The starting design is a 64-residue minibinder that lays its single strand along an edge strand of the target, a COQ10 START domain-containing protein (coenzyme Q-binding protein) from Gammaproteobacteria.

Target sequence: MTTITRSALVKFTPQQMFDLVNDVEAYPAFLPWCRDSRIISQNDQIICAALDIAKGGIHHEFSTRNVLTAGEAIRIELIDGPFRHLEGFWQFSPIGADSGCRVQLDMDFEFSTRLLDLALGPVFTQISGSLVEAFCKRAREIYG

Starting binder: EASLLLAPALRTATGARKYREMRRIFDGDDDEADFVQFDDRERPLLDLAERLVDERARRRRRRR

Predicted starting complex, target first:
Amino acid sequence: MTTITRSALVKFTPQQMFDLVNDVEAYPAFLPWCRDSRIISQNDQIICAALDIAKGGIHHEFSTRNVLTAGEAIRIELIDGPFRHLEGFWQFSPIGADSGCRVQLDMDFEFSTRLLDLALGPVFTQISGSLVEAFCKRAREIYG
Amino acid sequence: EASLLLAPALRTATGARKYREMRRIFDGDDDEADFVQFDDRERPLLDLAERLVDERARRRRRRR
């Protein structure tokens, strides 16, 4: 059982940061560990997506159901992958009135077997721990 | 207003640096950093920084 919490304060709006994280198809352009991403299905409230991770000699695909609260939150639920469970929760809250955002990611995961946890755990922990920083840097590139 | 220099989170080198970076970002100074990141061990510093950003924004809006 691995739990990760990361937060950042940025001078971009909650809607801007939500839109960046919700644009799953853009991930391969700026996340080095994400070789490919695709949308399985989507509507205004839910995106189901698959991510192909390639890092440290590791190559695995997993898929998630992302439940959206527009401009405020993204709840990530596992559909399929080498996990016993995987949950994520993005929160985007206004700060400085309307000029900034508190971005927070909470991730909880456990791999299906002890062998997978030993092999994949450190890599996925690195990936998960770097997400908030990666999106904040991307925000500067896109909105800055 | 309460003195921010007395807050325990600001007594560390890391906390002091992050506070200065927050001021640069949200006070409008032009510099390299567009964000400050916090892990779960830095919750008190995050909470303090958030309050400071909100208070400064309210003061700026109330100014003529």
């Amino acid at each position: 059982m691995t739990t990760i919490t990361r937060s950042a304060l940025v001078k971009f709006t909650p809607q801007q940061m939500f839109d960046l994280v919700n644009d799953v198809e853009a991930y391969p352009a700026f996340l080095p560990w994400c070789r490919d991403s695709r949308i399985i299905s989507q509507n205004d409230q839910i995106i189901c997506a698959a991510l192909d991770i390639a890092k440290g000699g590791i190559h695995h695909e997993f898929s998630t159901r992302n439940v959206l609260t527009a401009g405020e939150a993204i709840r990530i639920e596992l559909i399929d992958g080498p996990f016993r469970h995987l949950e994520g929760f993005w929160q985007f809250s206004p700060i400085g009135a309307d000029s900034g955002c508190r971005v927070q990611l909470d991730m909880d995961f456990e791999f299906s077997t002890r062998l997978l946890d030993l092999a994949l755990g450190p890599v996925f922990t690195q990936i998960s721990g770097s997400l908030v920083e990666a999106f904040c840097k991307r925000a500067r590139e896109i909105y800055g | 207003e309460a003195s921010l220099l007395l807050a325990p989170a600001l007594r560390t080198a890391t906390g002091a640096r992050k506070y200065r970076e927050m001021r640069r970002i949200f006070d409008g100074d032009d510099d390299e950093a567009d964000f400050v990141q916090f892990d779960d061990r830095e919750r008190p510093l995050l909470d303090l920084a958030e309050r400071l950003v909100d208070e400064r924004a309210r003061r700026r809006r109330r100014r003529r």

Binder V36 and F38 form backbone hydrogen bonds with target L9 and S7. Binder F35 and Q37 lean against a target helix, while F26, on the binder's second helix, nestles among target L9, V10, K11 and I95. The third helix runs past target R102, I95 and G96. All structures and outcomes here are a model's predictions, untested by experiment. Each mutant is built on the current lead, initially this design.

Problem: What happens with E32Y, D39R and V53W? Binder loop residue E32 grazes target R140, strand residue D39 grazes target T5 and R6, and third-helix V53 rests on target I95.

Solution: The mutant is far less likely to bind, by the model, and is dropped. It cannot be placed reliably on the target, so contacts offer no explanation. Tryptophan's bulk and a positive charge near target R6 are both suspects.

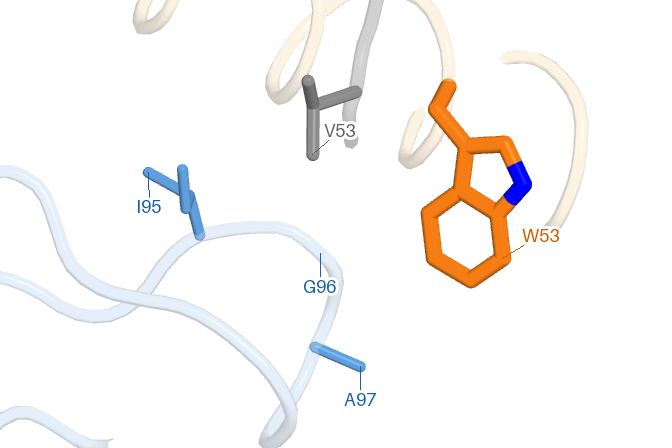
V53W overlaid on the earlier pose, with the old side chain gray, the new one orange, and target I95, G96 and A97 blue. Dashes in these pictures mark polar contacts in a single prediction; only those that persist from model to model count as bonds in the text.

Problem: How do L46V and V53I fare on the third helix? Binder L46 touches target L9 and R102, and V53 touches target I95.

Solution: Predicted binding is about as likely as before, so the starting design stays. Both side chains keep their partners, suggesting that similar aliphatic residues can do these jobs.

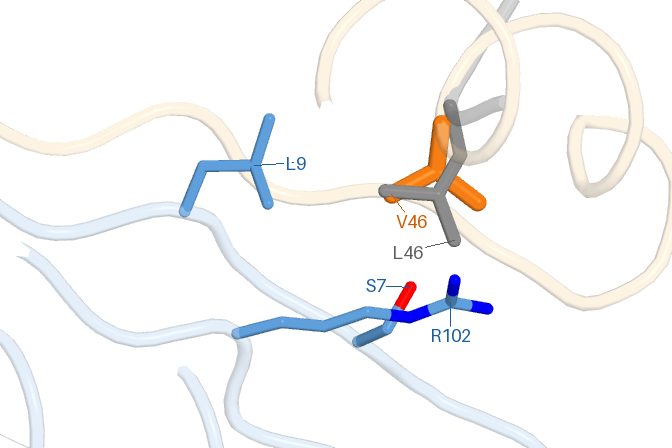
L46V beside target S7, L9 and R102.

Problem: What about I25V with Q37L? Second-helix I25 touches target K11 and hydrogen-bonds to it through the binder backbone. Strand residue Q37 lies against target E133 and bonds to its backbone.

Solution: By the model, this mutant is more likely to bind, and it becomes the current lead. V25 keeps the old contacts, while L37 loses the bond but still meets target E133. Binder D34 and D40 gain backbone bonds with target K11 and T5. Longer strand pairing may explain the gain, though neither change is isolated.

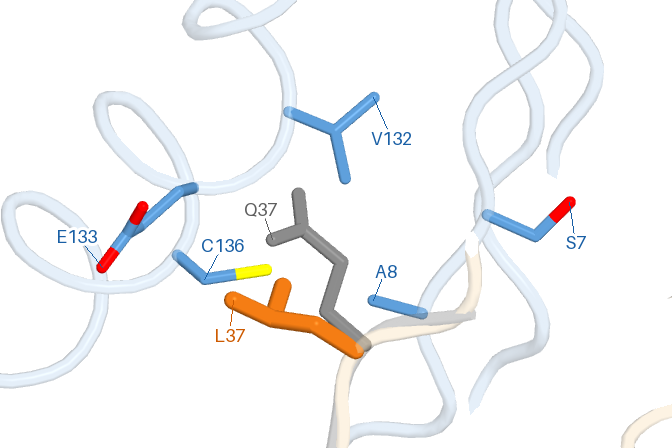
Q37L among target S7, A8, V132, E133 and C136.

Problem: What follows from V53E, D54A and A57I on the third helix? V53 touches target I95, D54 bonds to the backbone of target G96, and A57 meets target G96 and A97.

Solution: Binding becomes less likely in the model. E53 and A54 make no lasting contact, and I57 touches only target G96. Losing the nonpolar contact, the hydrogen bond or both is a plausible cause.

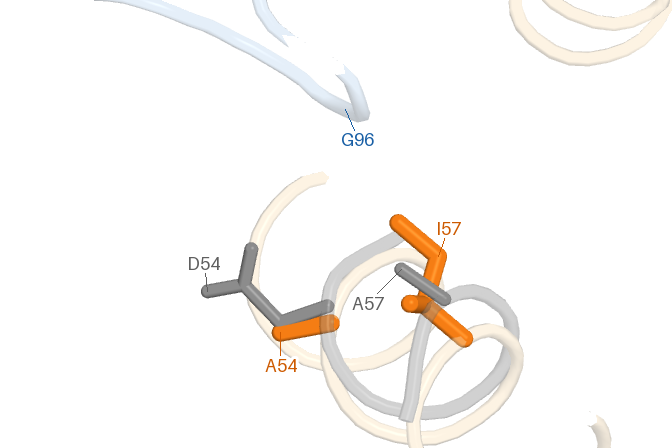
A57I and D54A near target G96, with the old binder overlaid on the new pose.

Problem: How about V25I with E50A? V25 contacts target K11, while third-helix E50 touches target I95 and forms a salt bridge with target R102.

Solution: The model finds binding about equally likely, and the current lead stands. I25 keeps the same contacts, but A50 only brushes target L9 and I95. The salt bridge appears dispensable, unless the changes offset each other.

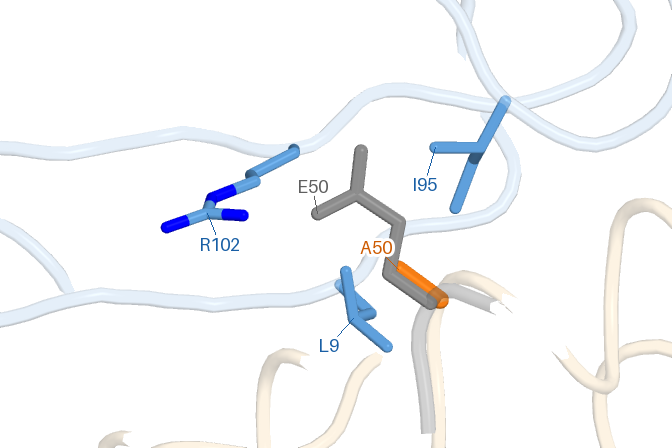
E50A near target L9, I95 and R102.

Problem: What do F38I and A57M do? Strand residue F38 lies on target S7 and L9, and A57 on target G96 and A97.

Solution: This mutant is less likely to bind, by the model. I38 stays paired with target S7 but misses target L9, M57 touches only target G96, and binder D40 loses its backbone bond to target T5. Isoleucine may lack the ring's reach, though methionine could share the blame.

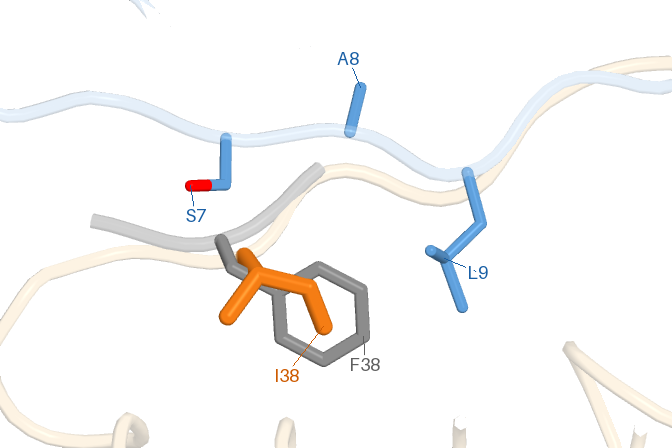
F38I beside target S7, A8 and L9.

Problem: Where do L37V and D54A take us? L37 rests on target E133, and D54 bonds to the backbone of target G96.

Solution: The predicted likelihood of binding falls. V37 still touches target E133, while A54 merely skims target G96. The missing hydrogen bond is a likely cost, and the shorter valine may be another.

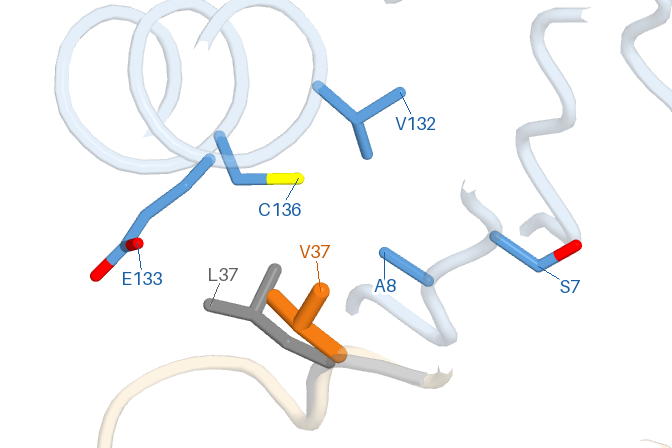
L37V among target S7, A8, V132, E133 and C136.

Problem: What of D34S and D40E, in the loops flanking the strand? D34 pairs its backbone with target K11 and touches target F12 and R140. D40 pairs with and rests on target T5.

Solution: The model makes this mutant more likely to bind, and both changes are carried forward. S34 keeps the old contacts and adds packing against target K11. E40 trades target T5 for a salt bridge with target R6 in this structure. Glutamate's longer reach, serine's fit or both could be responsible.

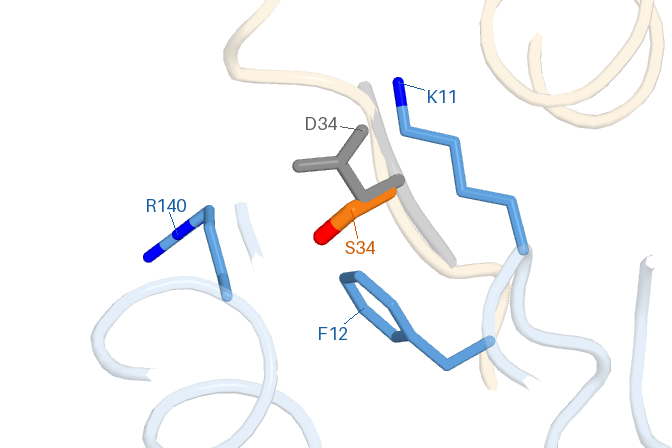
D34S beside target K11, F12 and R140.

Problem: How do V36Y and D54L turn out? Strand residue V36 pairs with target L9, and D54 bonds to target G96.

Solution: Binding is less likely, by the model. Y36 preserves the pairing and L54 swaps its bond for contact with target I95, but binder F26 loses target L9, V10 and I95. The bulky tyrosine may displace F26, although the lost bond could also matter.

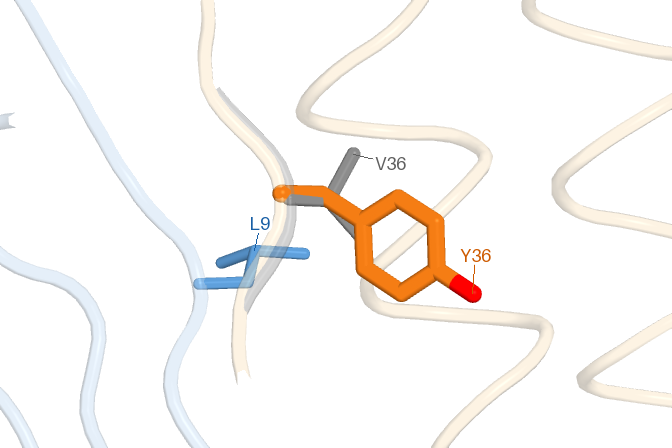
V36Y next to target L9.

Problem: What comes of F35Y, A49L and R64Q? Strand residue F35 sits against target V10, C136 and K137. Third-helix A49 grazes target L9, and terminal R64 has no regular partner.

Solution: The mutant is predicted to be more likely to bind and takes over as the current lead. Each new residue has essentially its predecessor's contacts, so these do not explain the gain. Tyrosine's polar tip might suit a site bordered by lysine, but no single change can be credited.

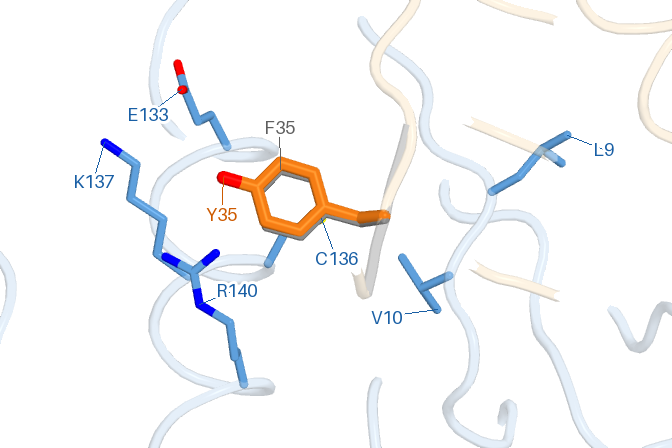
F35Y among target L9, V10, E133, C136, K137 and R140.

Problem: What if D31P accompanies L46V? Loop residue D31 brushes target K11, and L46 meets target L9 and R102.

Solution: The modelled chance of binding hardly moves, and neither change is kept. P31 stays marginal, while V46 keeps leucine's partners and adds target S7. The smaller side chain seems sufficient.

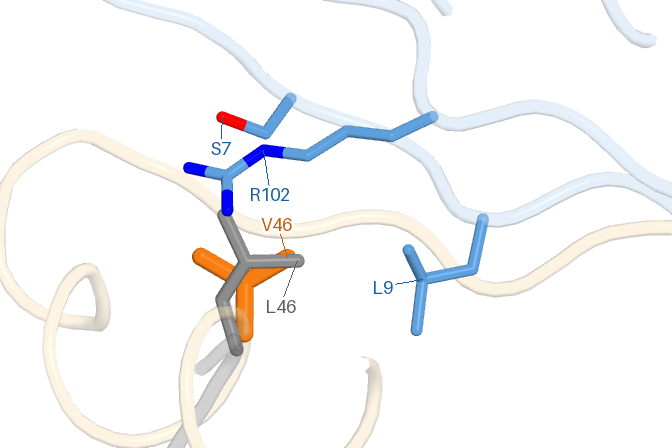
L46V with target S7, L9 and R102.

Problem: How do F26Y and E32I fare? F26 sits among target L9, V10, K11 and I95, and E32 skims target R140.

Solution: By the model, binding is far less likely. Y26 hydrogen-bonds to the backbone of target V10 but loses target L9, and I32 has no stable partner. Binder A33 and S34 lose their backbone bonds to target K11. Accommodating the hydroxyl may disturb this loop, though I32 could too.

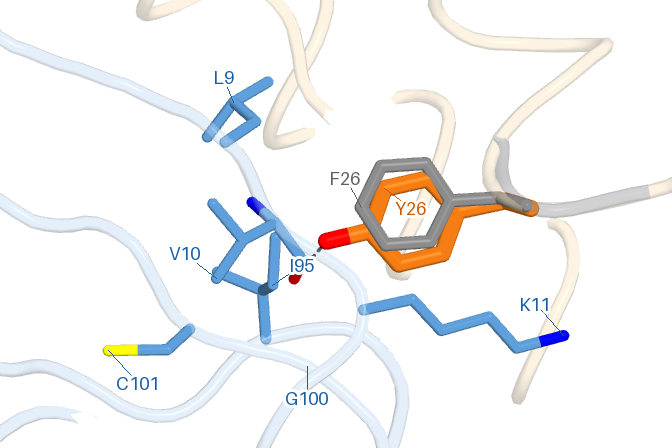
F26Y among target L9, V10, K11, I95, G100 and C101.

Problem: What happens when E32D joins L46V? E32 lightly touches target R140, and L46 rests on target L9 and R102.

Solution: This mutant is about as likely to bind as the current lead, by the model, and is set aside. D32 still grazes target R140, and V46 again adds target S7. Both changes preserve their chemistry, which probably explains the tie.

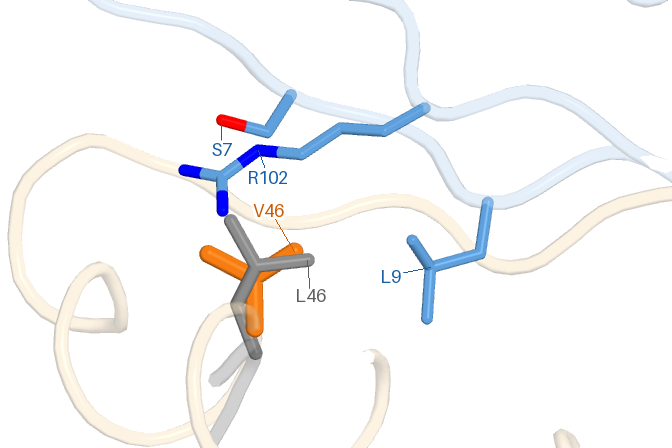
L46V against target S7, L9 and R102.

Problem: And L5A with L46V? Binder L5, on the first helix, makes no lasting target contact, while L46 touches target L9 and R102.

Solution: The model sees no real difference in the likelihood of binding, so the current lead remains. A5 stays off the interface, and V46 meets target S7, L9 and R102. Leucine and valine look interchangeable here.

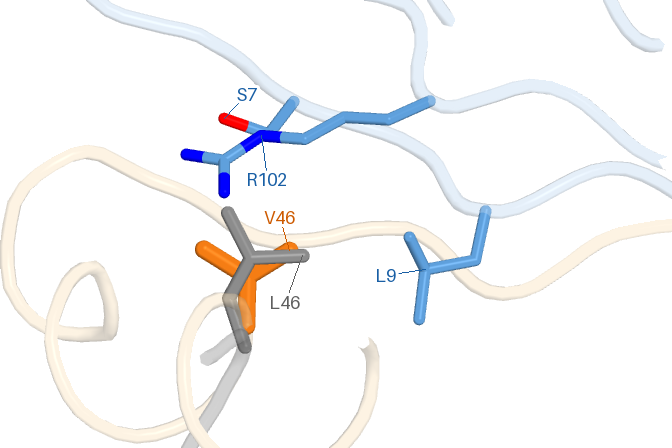
L46V near target S7, L9 and R102.

Problem: What do R23L and E32D bring? Second-helix R23 has no regular target partner, and E32 brushes target R140.

Solution: Binding is predicted to be about equally likely, and the changes are not kept. L23 remains unengaged. D32 bonds through its backbone to target R140, but this peripheral link apparently adds little.

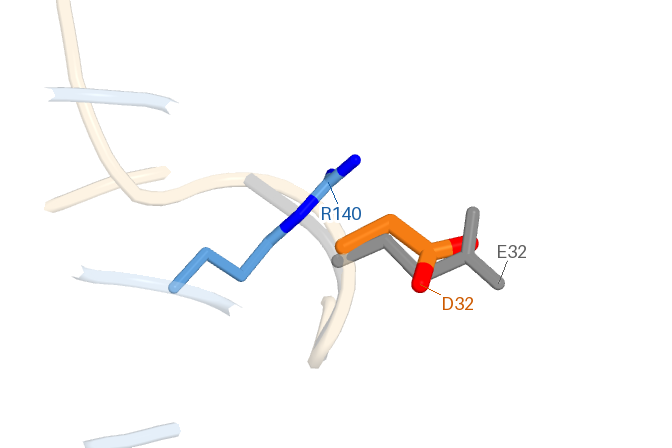
E32D beside target R140.

Problem: How about E32D with P44R? E32 skims target R140, and third-helix P44 makes no consistent target contact.

Solution: The mutant is neither clearly more nor less likely to bind, by the model, leaving the current lead in place. D32 only grazes target R140 and R44 finds no partner, so both probably lie too far out to matter.

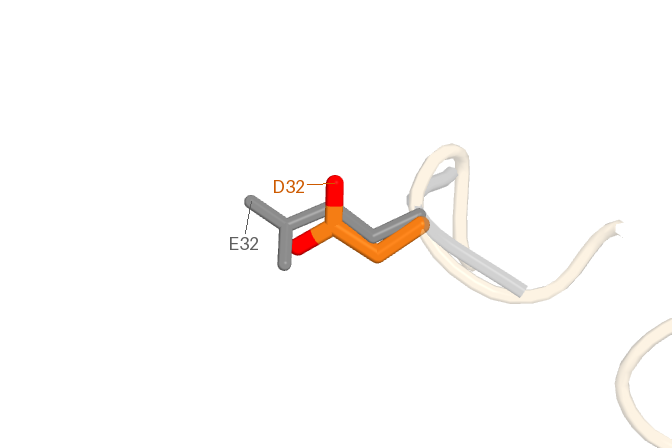
E32D, with no target residue close enough to be drawn.

Problem: What follows from F26Y with R61K? F26 contacts target L9, V10, K11 and I95, and third-helix R61 brushes target A97.

Solution: The model finds this mutant far less likely to bind. K61 behaves like the arginine. Y26 again bonds to target V10 and loses target L9, while binder A33 and S34 again lose their bonds to target K11. The same damage with a different companion change points strongly to the tyrosine.

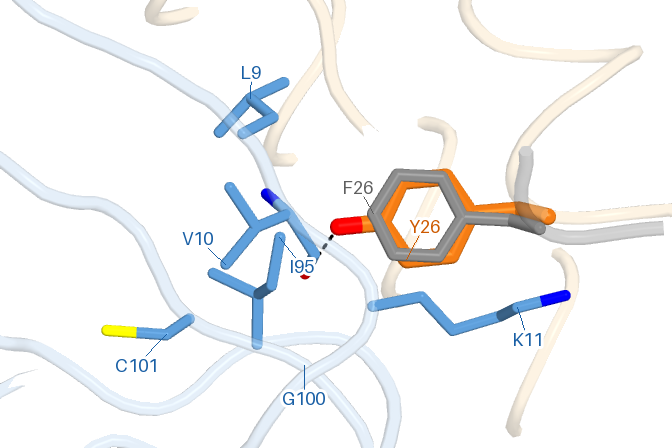
F26Y surrounded by target L9, V10, K11, I95, G100 and C101.

The best design overall carries I25V, D34S, F35Y, Q37L, D40E, A49L and R64Q. By the model it is far more likely to bind than the start, and its interface is confidently predicted.

Final binder: EASLLLAPALRTATGARKYREMRRVFDGDDDEASYVLFDERERPLLDLLERLVDERARRRRRRQ

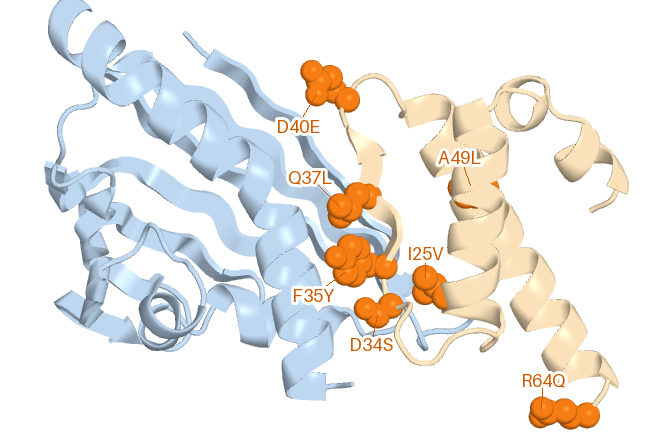
The final complex, with the target pale blue, the binder pale orange and side chains that differ from the start as orange spheres.

The predictions favor a binder whose residues 34 to 40 pair along the target's edge from K11 to T5. Along that stretch they favor aromatic rings at binder positions 35 and 38, leucine at 37, compact valine at 36, and serine at 34 together with a glutamate at 40 that reaches target R6. On the binder's helices they favor phenylalanine at 26, modest aliphatic side chains at 46 and 53, and aspartate at 54 bonding to target G96. Every mutant lacking that aspartate fares worse, although each carries other changes. The salt bridge from binder E50 seems optional.

The clearest thing to avoid is tyrosine at binder position 26, whose new hydrogen bond appears to cost existing ones. Bulk at 36, 53 or 57, a charge at 53, and loss of the ring at 38 are also suspect, though they appear only in combination with other changes.